# Fitting a helical minibinder to a colicin D immunity domain

The surface covered by this minibinder was mostly helical and rich in aspartate and glutamate, with exposed hydrophobic side chains among the acids. It belonged to a colicin D immunity protein domain-containing protein from Sporomusaceae, and the sequence here may be just one domain of it.

Target: MTAAAEKLKAICLDFLNQKIDLFDYLEAFAETYAEVEDALNDEEYEVFDQISEDNGMAIFADAEYDADFALSEEELREQVAQHLAALG

Starting binder: MTPEEKFNILSAEFEEAVANLKNAKDLDSKYENIKAAYVDGAKMLLTVLKDDRSEVSQEDINDLADVFAEIMEIHKIEKKKYRAKKAKEAQ

Co-folded model of the target and the binder:
């Protein structure tokens, strides 16, 4: 696993383990993903790109924005855990 | 800064980012601009939701979210082009 993927996985694990709250997680992930995305291999990119999309859906849910595909914080945790497991 | 001032700044930044995307001369510059707009937009919307929610109407939040949704869609499209270009260059 690349160093870029290790950074992103660590942020995700901190969120899953409740070491950081939703807002700090969403901000840290967006900043870090933008910084390291070019260093990800294709398999890692597909996993973290999907997590990035799920994070956006959680922002919309928190904003109470009427979107077709919003995710609650609990649903986001489930999706993030599922995607990380696929990274293997 | 008041929630209304944050909203106006965010709206202006999103409009400028969209305009800059249309004027970008190459794919690398275009993608860097949209990526910055995405990160900045996410951070500003999250700040409003975290700190200012009780002082901002749901209509104002919906307006910010509309603009952020547009930025997300543009980012998704341009990222695919950028990644395809990088994959081809790596052959």
């Amino acid at each position: 696993m690349t160093a870029a993927a290790e950074k992103l996985k660590a942020i995700c694990l901190d969120f899953l383990n409740q070491k950081i709250d939703l807002f700090d997680y969403l901000e840290a992930f967006a900043e870090t993903y933008a910084e390291v995305e070019d260093a990800l291999n294709d398999e890692e990119y597909e996993v973290f790109d999907q997590i990035s999309e799920d994070n956006g859906m959680a922002i919309f849910a928190d904003a109470e924005y009427d979107a077709d595909f919003a995710l609650s914080e609990e649903e986001l945790r489930e999706q993030v855990a599922q995607h990380l497991a696929a990274l293997g | 800064m008041t929630p209304e001032e944050k909203f106006n700044i965010l709206s202006a930044e999103f409009e400028e980012a969209v305009a800059n995307l249309k004027n970008a001369k190459d794919l690398d510059s275009k993608y860097e601009n949209i990526k910055a707009a995405y990160v900045d937009g996410a951070k500003m919307l999250l700040t409003v939701l975290k700190d200012d929610r009780s002082e901002v109407s749901q209509e104002d939040i919906n307006d910010l979210a509309d603009v952020f949704a547009e930025i997300m869609e543009i980012h998704k499209i341009e990222k695919k082009k950028y990644r395809a270009k990088k994959a081809k260059e790596a052959q």

The 91-residue binder lay against this surface with its second and third helices. All structures and binding effects below came from computation, not measurement. Each mutant was made from the running best, meaning the best design up to that point. Target residues are always labelled as such, and all others are the binder's.

## Helix 3 and its neighbours on helix 2

The D52L/M72R/E73F mutant, set against the starting design, was predicted to be a stronger binder. On helix 3, Met72 had rested on target Gly56 and Phe60. Arginine kept that packing and added a salt bridge and a backbone hydrogen bond to target Glu53, which Lys76 now paired with too. Arginine's long stem and charged tip plausibly suited this border between nonpolar and acidic surface. Positions 52 and 73 made no lasting target contact, though they may have contributed indirectly. All three substitutions were carried forward.

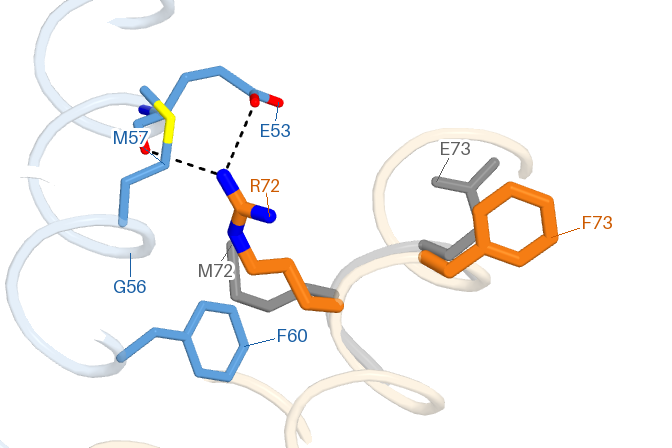
M72R and E73F, with old side chains gray, new ones orange, and target Glu53, Gly56, Met57 and Phe60 blue. The close-ups each come from a single predicted structure, whose polar contacts are dashed; the description keeps to bonds found in a majority of the models.

For L49A/K79L/R83Y, the model gave severely impaired binding. Lys79 and Arg83, near the end of helix 3, had paired with target Asp49 and Asp42 respectively. Their neutral replacements still touched target Tyr45 but could not form those salt bridges. On helix 2, Ala49 no longer reached target Ala63. Removing positive charge opposite so many acids was a likely cost, and the mutant was dropped.

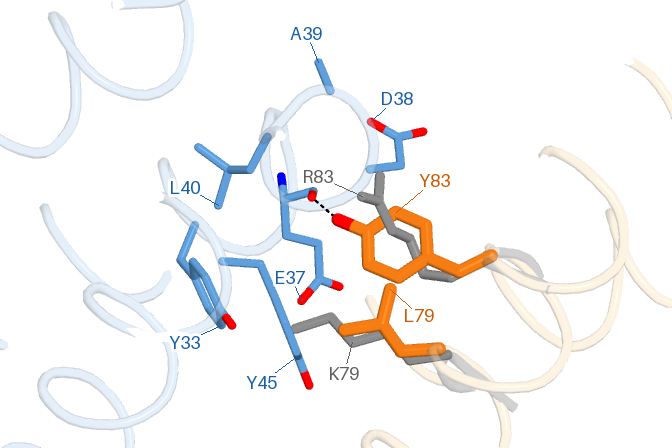
R83Y and K79L near target Glu37, Asp38 and Tyr45, with the old binder overlaid on the new pose.

The binder with L45M and A65Y was expected to bind about as avidly as the running best. Met45 touched target Ile59 just as leucine had. Ala65 had met only target Tyr65, whereas tyrosine also spread over target Ile59, Phe60 and Asp62. Meanwhile Leu46 lost target Ile59 and Leu49 lost target Ala63, so gains and losses may have cancelled. Neither substitution was kept.

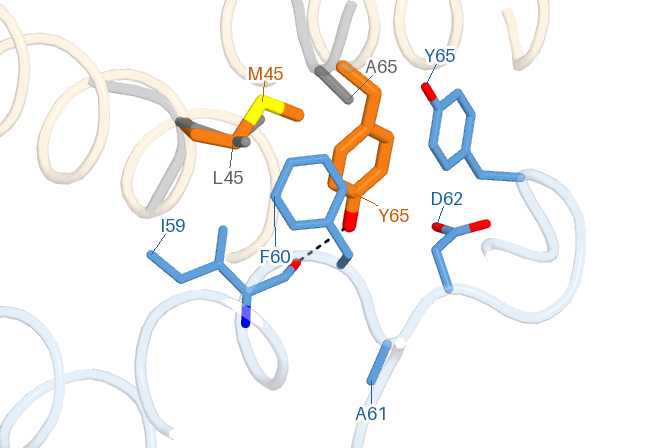
A65Y and L45M beside target Ile59, Phe60, Asp62 and Tyr65.

The K76R/R83L form performed worse than the running best in the prediction. Arg76 preserved the salt bridge to target Glu53, though without lysine's packing. Leu83 stayed against target Tyr45 but gave up the pairing with target Asp42, suggesting that a hydrocarbon side chain replaced only part of what arginine offered. The mutant was set aside.

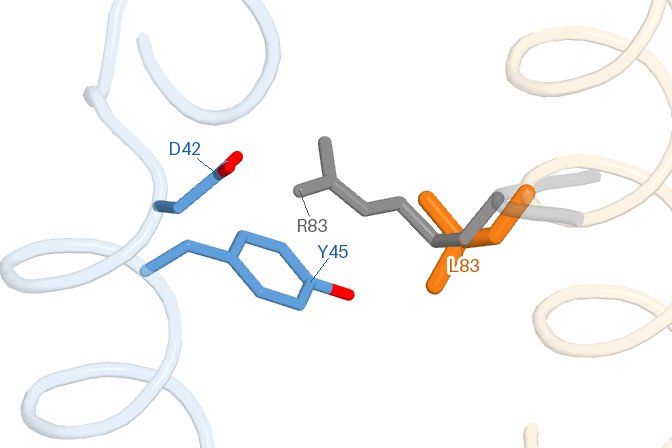
R83L with target Asp42 and Tyr45.

There was reason to expect that R53S/R72P/R83I made binding far weaker. The model could not place this mutant reliably, so its contacts were unknown. The replaced arginines had paired with target Asp62, Glu53 and Asp42 respectively. Proline, lacking a backbone NH, might also have disrupted helix 3. Nothing was carried forward.

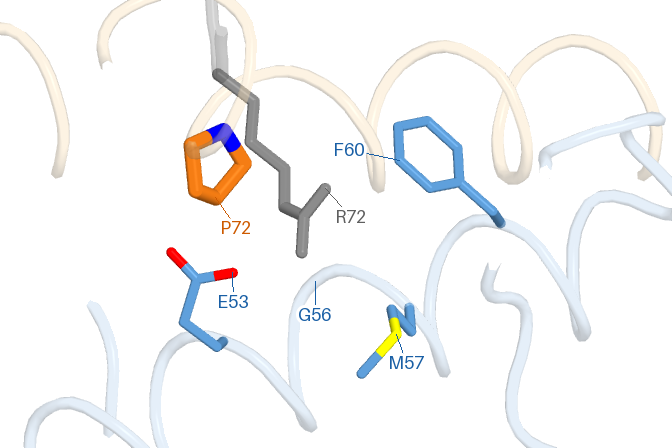
R72P overlaid on the earlier design's pose, near target Glu53, Gly56 and Phe60.

## Helices 1 and 2

Set against the running best, L45I/L46I/R53Q was a much weaker predicted binder and was discarded. Leu46 had nestled among target Phe23, Leu26, Glu27 and Ile59. Ile46 missed the last of these, although Ile45 still reached it. Gln53 retained the hydrogen bond to the backbone of target Asp62 but lost the salt bridge. Both the missing charge and isoleucine's branching close to the backbone could have hurt.

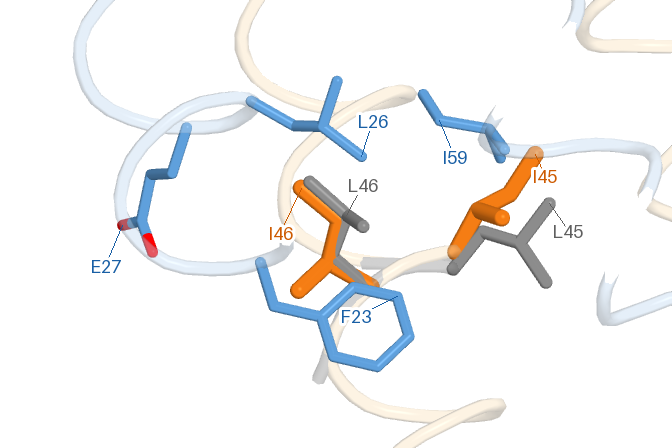
L46I and L45I against target Phe23, Leu26, Glu27 and Ile59.

Model output for I9F/A17S/D40L showed improved binding. None of these positions on helices 1 and 2 held a consistent target contact before or after. Elsewhere, Lys6 and Lys43 gained salt bridges to target Glu27 and Tyr38 hydrogen-bonded to target Ser52, while some polar links to target Glu37 and Asp38 disappeared. The contacts offered no direct explanation, but altered packing within the binder may have reseated it. This mutant became the running best.

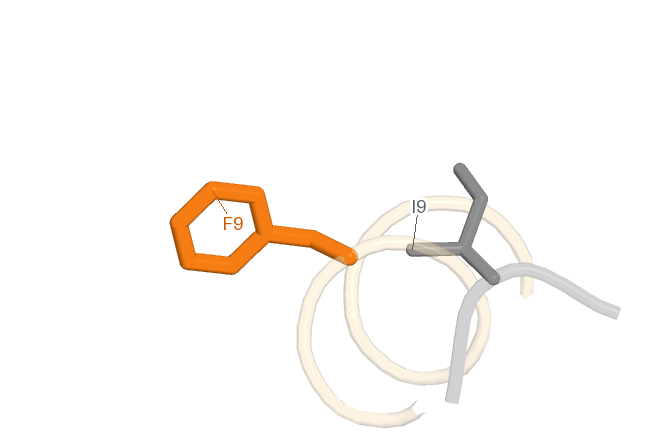
I9F, with the old binder overlaid on the new pose and no target residue near enough to draw.

With V39I, N62L and Y82K, the binder was expected to bind less avidly than the running best. Ile39 added target Ala34 to valine's contact with target Glu31, and Leu62 stayed on target Tyr65. Lys82, however, only grazed target Asp38, where the tyrosine ring had rested, and Lys43 lost its bridge to target Glu27. A positive charge near an acid was apparently not enough, and the mutant was dropped.

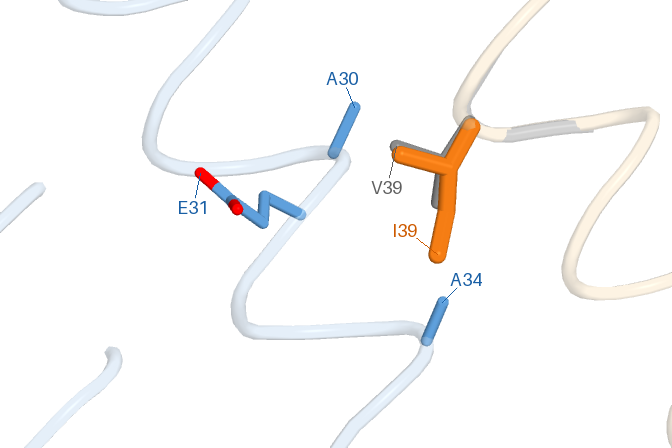
V39I next to target Ala30, Glu31 and Ala34.

Against the target, the modelled L46M/R83T form fared worse than the running best and was rejected. Met46 kept target Phe23, Leu26 and Glu27 but not target Ile59. Arg83 had been reaching target Asp42, target Tyr45 and the backbone of target Glu37 and Leu40. Threonine, probably too short, held none of these. Either substitution could have accounted for the decline.

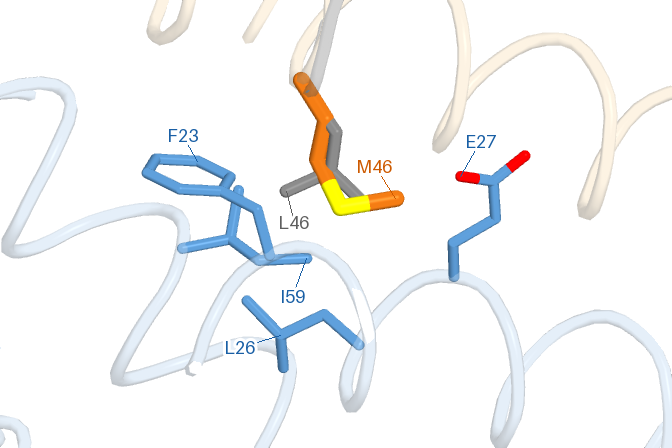
L46M among target Phe23, Leu26, Glu27 and Ile59.

The calculations gave reason to expect far weaker binding from L46K/A69L. Lys46 formed salt bridges with target Asp24 and Glu27 but abandoned target Leu26 and Ile59, while Lys6 and Lys43 lost their own bridges to target Glu27. The new lysine seemed to give up hydrophobic packing only to compete for an acid already in use. Leu69 touched target Phe60 as alanine had. Neither was kept.

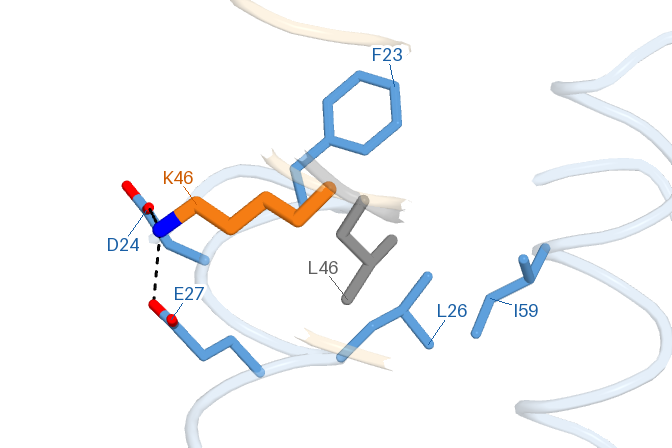
L46K with target Phe23, Asp24, Leu26, Glu27 and Ile59.

The L21F/G41V mutant was a stronger predicted binder than the running best. Neither position 21 on helix 1 nor position 41 on helix 2 engaged the target, before or after. Lys35 regained its bridge to target Glu37 and Tyr82 its hydrogen bond to target Asp38, while other contacts lapsed, including that of Leu46 with target Phe23. Larger nonpolar side chains and the removal of a flexible glycine may have steadied the fold, though the contacts left the cause open. Both substitutions were carried forward.

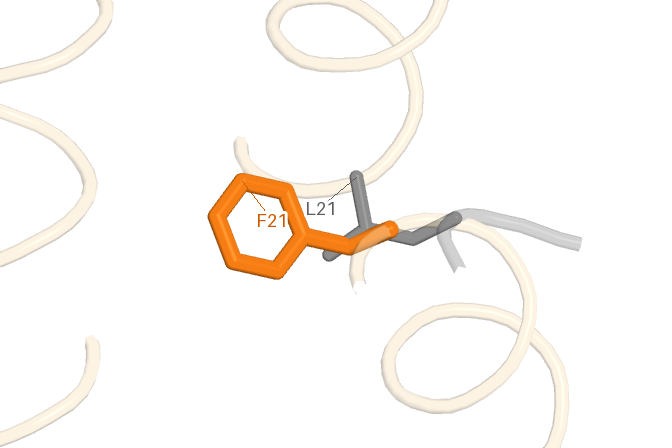
L21F, with no target residue close enough to be shown.

## Around target Glu53, Phe60 and Glu37

The model reported impaired binding for Q58E/F68Y/R72F, which was not kept. Glu58 lost glutamine's hydrogen bond to the backbone of target Ala63. Tyr68 held on to target Ile59 and Phe60 and added target Gly56. Phe72 lay against target Ser52 and Glu53, without arginine's polar bonds or its contact with target Phe60. An uncharged ring was presumably a poor partner for that carboxylate.

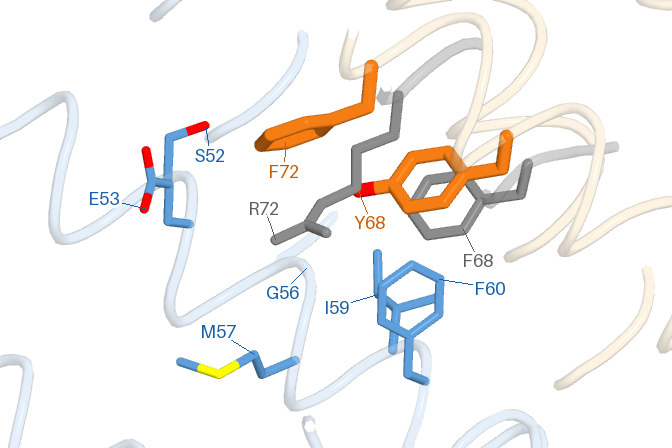
R72F and F68Y near target Ser52, Glu53, Gly56, Ile59 and Phe60.

The binder carrying A65K, K76L and R83G was predicted to bind far less avidly than the running best. Lys65 gained target Phe60 and a salt bridge to target Asp62, but Leu49, Gln58 and Ile61 all came away from target Ala63. Leu76 merely brushed target Glu53, lysine's former partner, and Gly83 had no side chain to lay on target Tyr45. The new bridge seemingly could not offset such widespread losses, and the mutant was dropped.

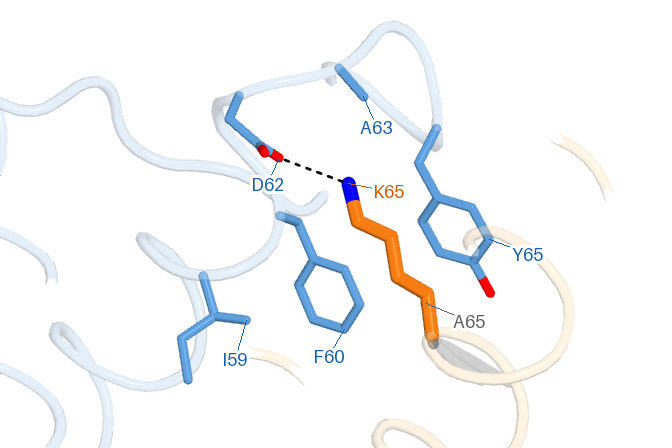
A65K beside target Phe60, Asp62, Ala63 and Tyr65.

The K35N/F68I/K76H form performed far worse than the running best in the model. Asn35 still touched target Ala34 but lost the hydrogen bond to its backbone and the bridge to target Glu37. Ile68 kept target Phe60 but not target Ile59, and His76 let go of target Glu53. Each replacement was shorter, so lost reach, along with lost charge, was a reasonable reading. None was retained.

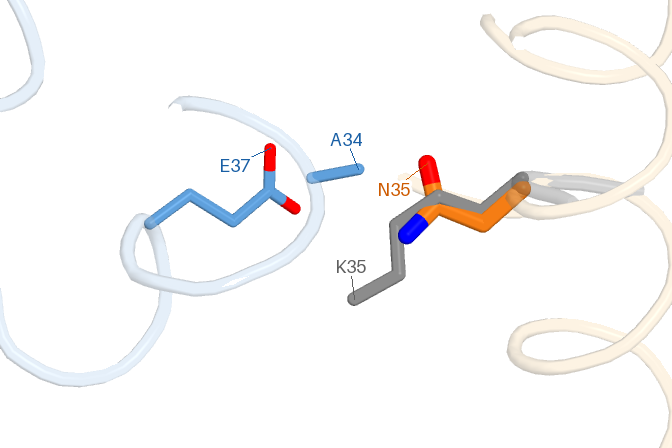
K35N with target Ala34 and Glu37.

## The hydrophobic patch and its acidic surroundings

There were grounds to expect that L49M/A65L weakened binding. Met49 added target Phe23 to leucine's contacts, and Leu65 reached target Phe60 and Ala63, which alanine had not. Yet Leu45 and Leu46 both lost target Ile59, and Ile61 lost target Ala63. The new side chains may have gained their contacts at the expense of better-placed neighbours. The running best stood.

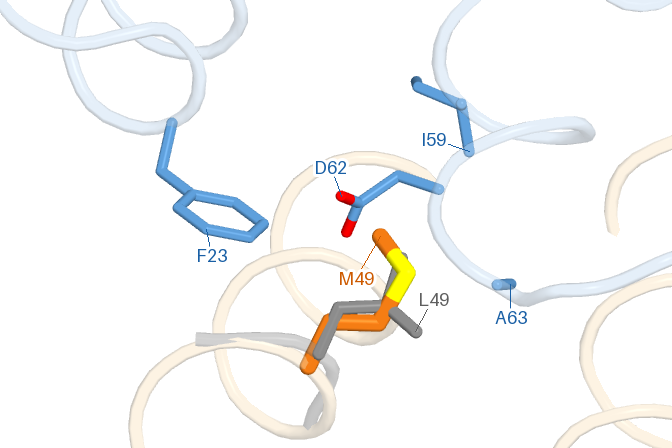
L49M near target Phe23, Ile59, Asp62 and Ala63.

Compared with the running best, L46I/A69Y/R83E was computed to be a weaker binder and was set aside. This time Ile46 kept target Ile59 and added target Phe23, while Tyr69 extended from target Phe60 to target Phe69. Glu83 hydrogen-bonded to target Tyr45, where arginine had packed. Those contacts did not explain the decline. An added negative charge facing acidic surface might have, as might the loosening of Tyr31 and Lys35 from target Glu37.

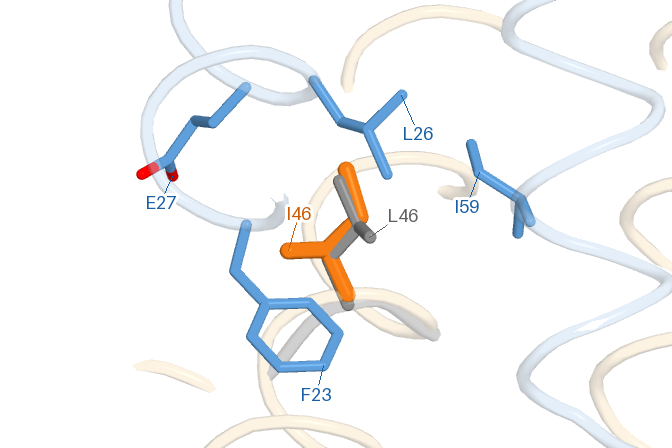
L46I with target Phe23, Leu26, Glu27 and Ile59.

Model output for K6R/K76R indicated essentially unaltered binding. Arg6 paired with target Glu27 and Arg76 with target Glu53, as the lysines had, although lysine's packing at 76 was gone. Either positive side chain appeared adequate, which pointed to R83L as the likelier problem in the earlier K76R/R83L mutant. The lysines stayed.

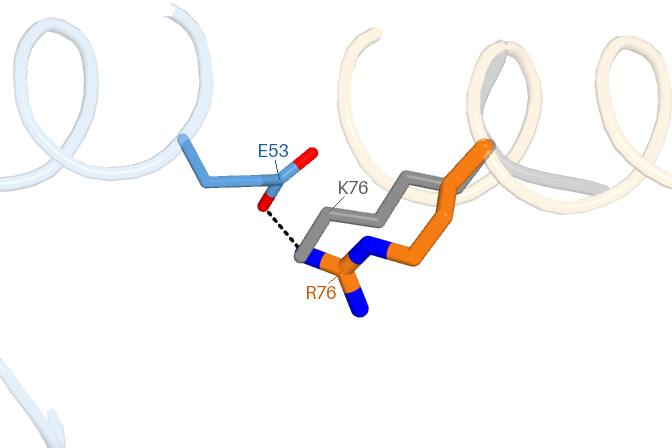
K76R opposite target Glu53.

The binder with L49E, Q58R and N62W was expected to bind less avidly than the running best. Arg58 traded a backbone hydrogen bond with target Ala63 for a bridge to target Glu64. Trp62 leaned on target Tyr65 and bonded to the nearby backbone, where asparagine had made only glancing contact. Glu49 kept leucine's partners but put a carboxylate beside target Asp62, and that repulsion may have outweighed the gains. The mutant was discarded.

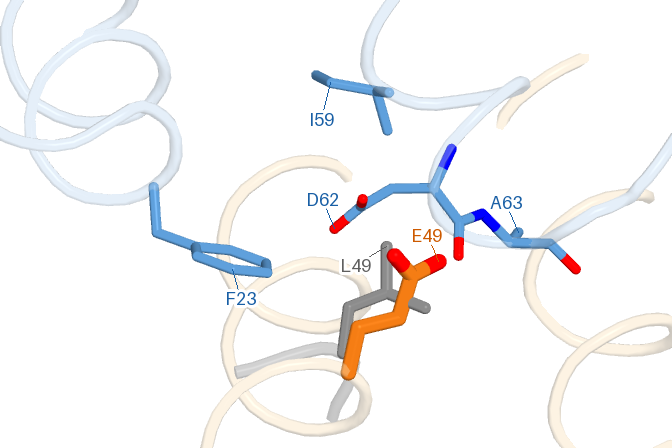
L49E beside target Phe23, Ile59, Asp62 and Ala63.

The Q58N/A65K/D66I form did worse than the running best in the prediction and was not kept. Asn58 fell short of the backbone of target Ala63, and Ile66 lost aspartate's hydrogen bond and packing with target Tyr65. Lys65 touched target Ala61 and formed no salt bridge this time. Leu49 and Arg53 shifted toward target Asp68, suggesting that this edge had rearranged without its polar anchors.

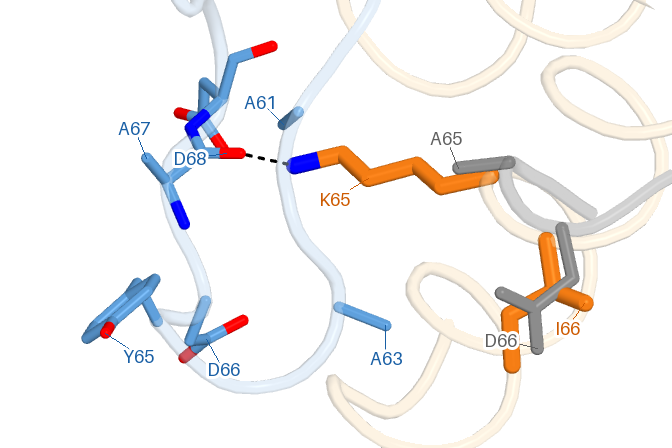
A65K and D66I near target Ala61, Ala63, Tyr65 and Asp68.

## The interface as a whole

The best design overall carried I9F, A17S, L21F, D40L, G41V, D52L, M72R and E73F. It had a confidently modelled interface and was predicted to bind far better than the starting binder.

Final binder: MTPEEKFNFLSAEFEESVANFKNAKDLDSKYENIKAAYVLVAKMLLTVLKDLRSEVSQEDINDLADVFAEIRFIHKIEKKKYRAKKAKEAQ

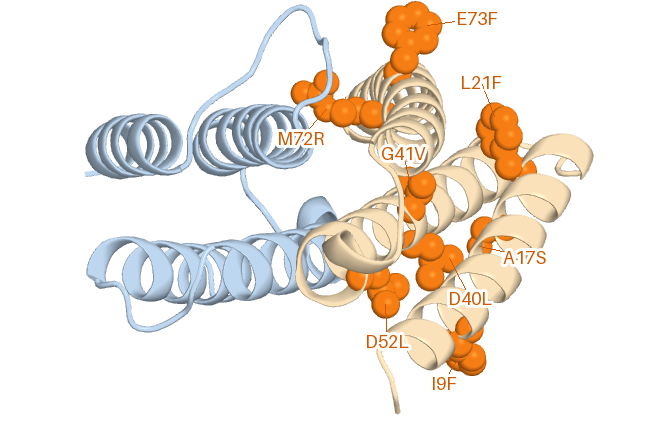
The final complex, with the target pale blue, the binder pale orange and the side chains that differ from the start as orange spheres.

The predictions favored a closely fitted nonpolar centre. Leu45, Leu46 and Phe68 surrounded target Ile59, Phe68 and Ala69 covered target Phe60, and Leu49 and Ile61 met target Ala63. Every mutant replacing Leu46 or Leu49 lost ground, and none enlarging Ala65 or Ala69 gained any. Substitutions always came in groups, so these preferences remained inferences.

Around that centre, the predictions favored long, positive side chains. Lys6, Lys35, Lys43, Lys50 and Arg53 paired with target Glu27, Glu37, Glu31, Asp24 and Asp62 respectively. Arg72 and Lys76 shared target Glu53, and Lys79 met target Asp49. Every mutant lacking Arg83 also fared worse, even though that residue ended up touching only target Tyr45. Hydrogen bonds from Tyr31, Gln58, Asp66 and Tyr82 completed the rim.

They disfavored mutants that shortened or neutralized those basic side chains, put charge at 46 or 49, or placed proline in helix 3. Extra contacts often came with losses next door. Of the retained substitutions, only M72R touched the target steadily, so the favored approach was to preserve the binding face and make mostly hydrophobic changes in the helices supporting it.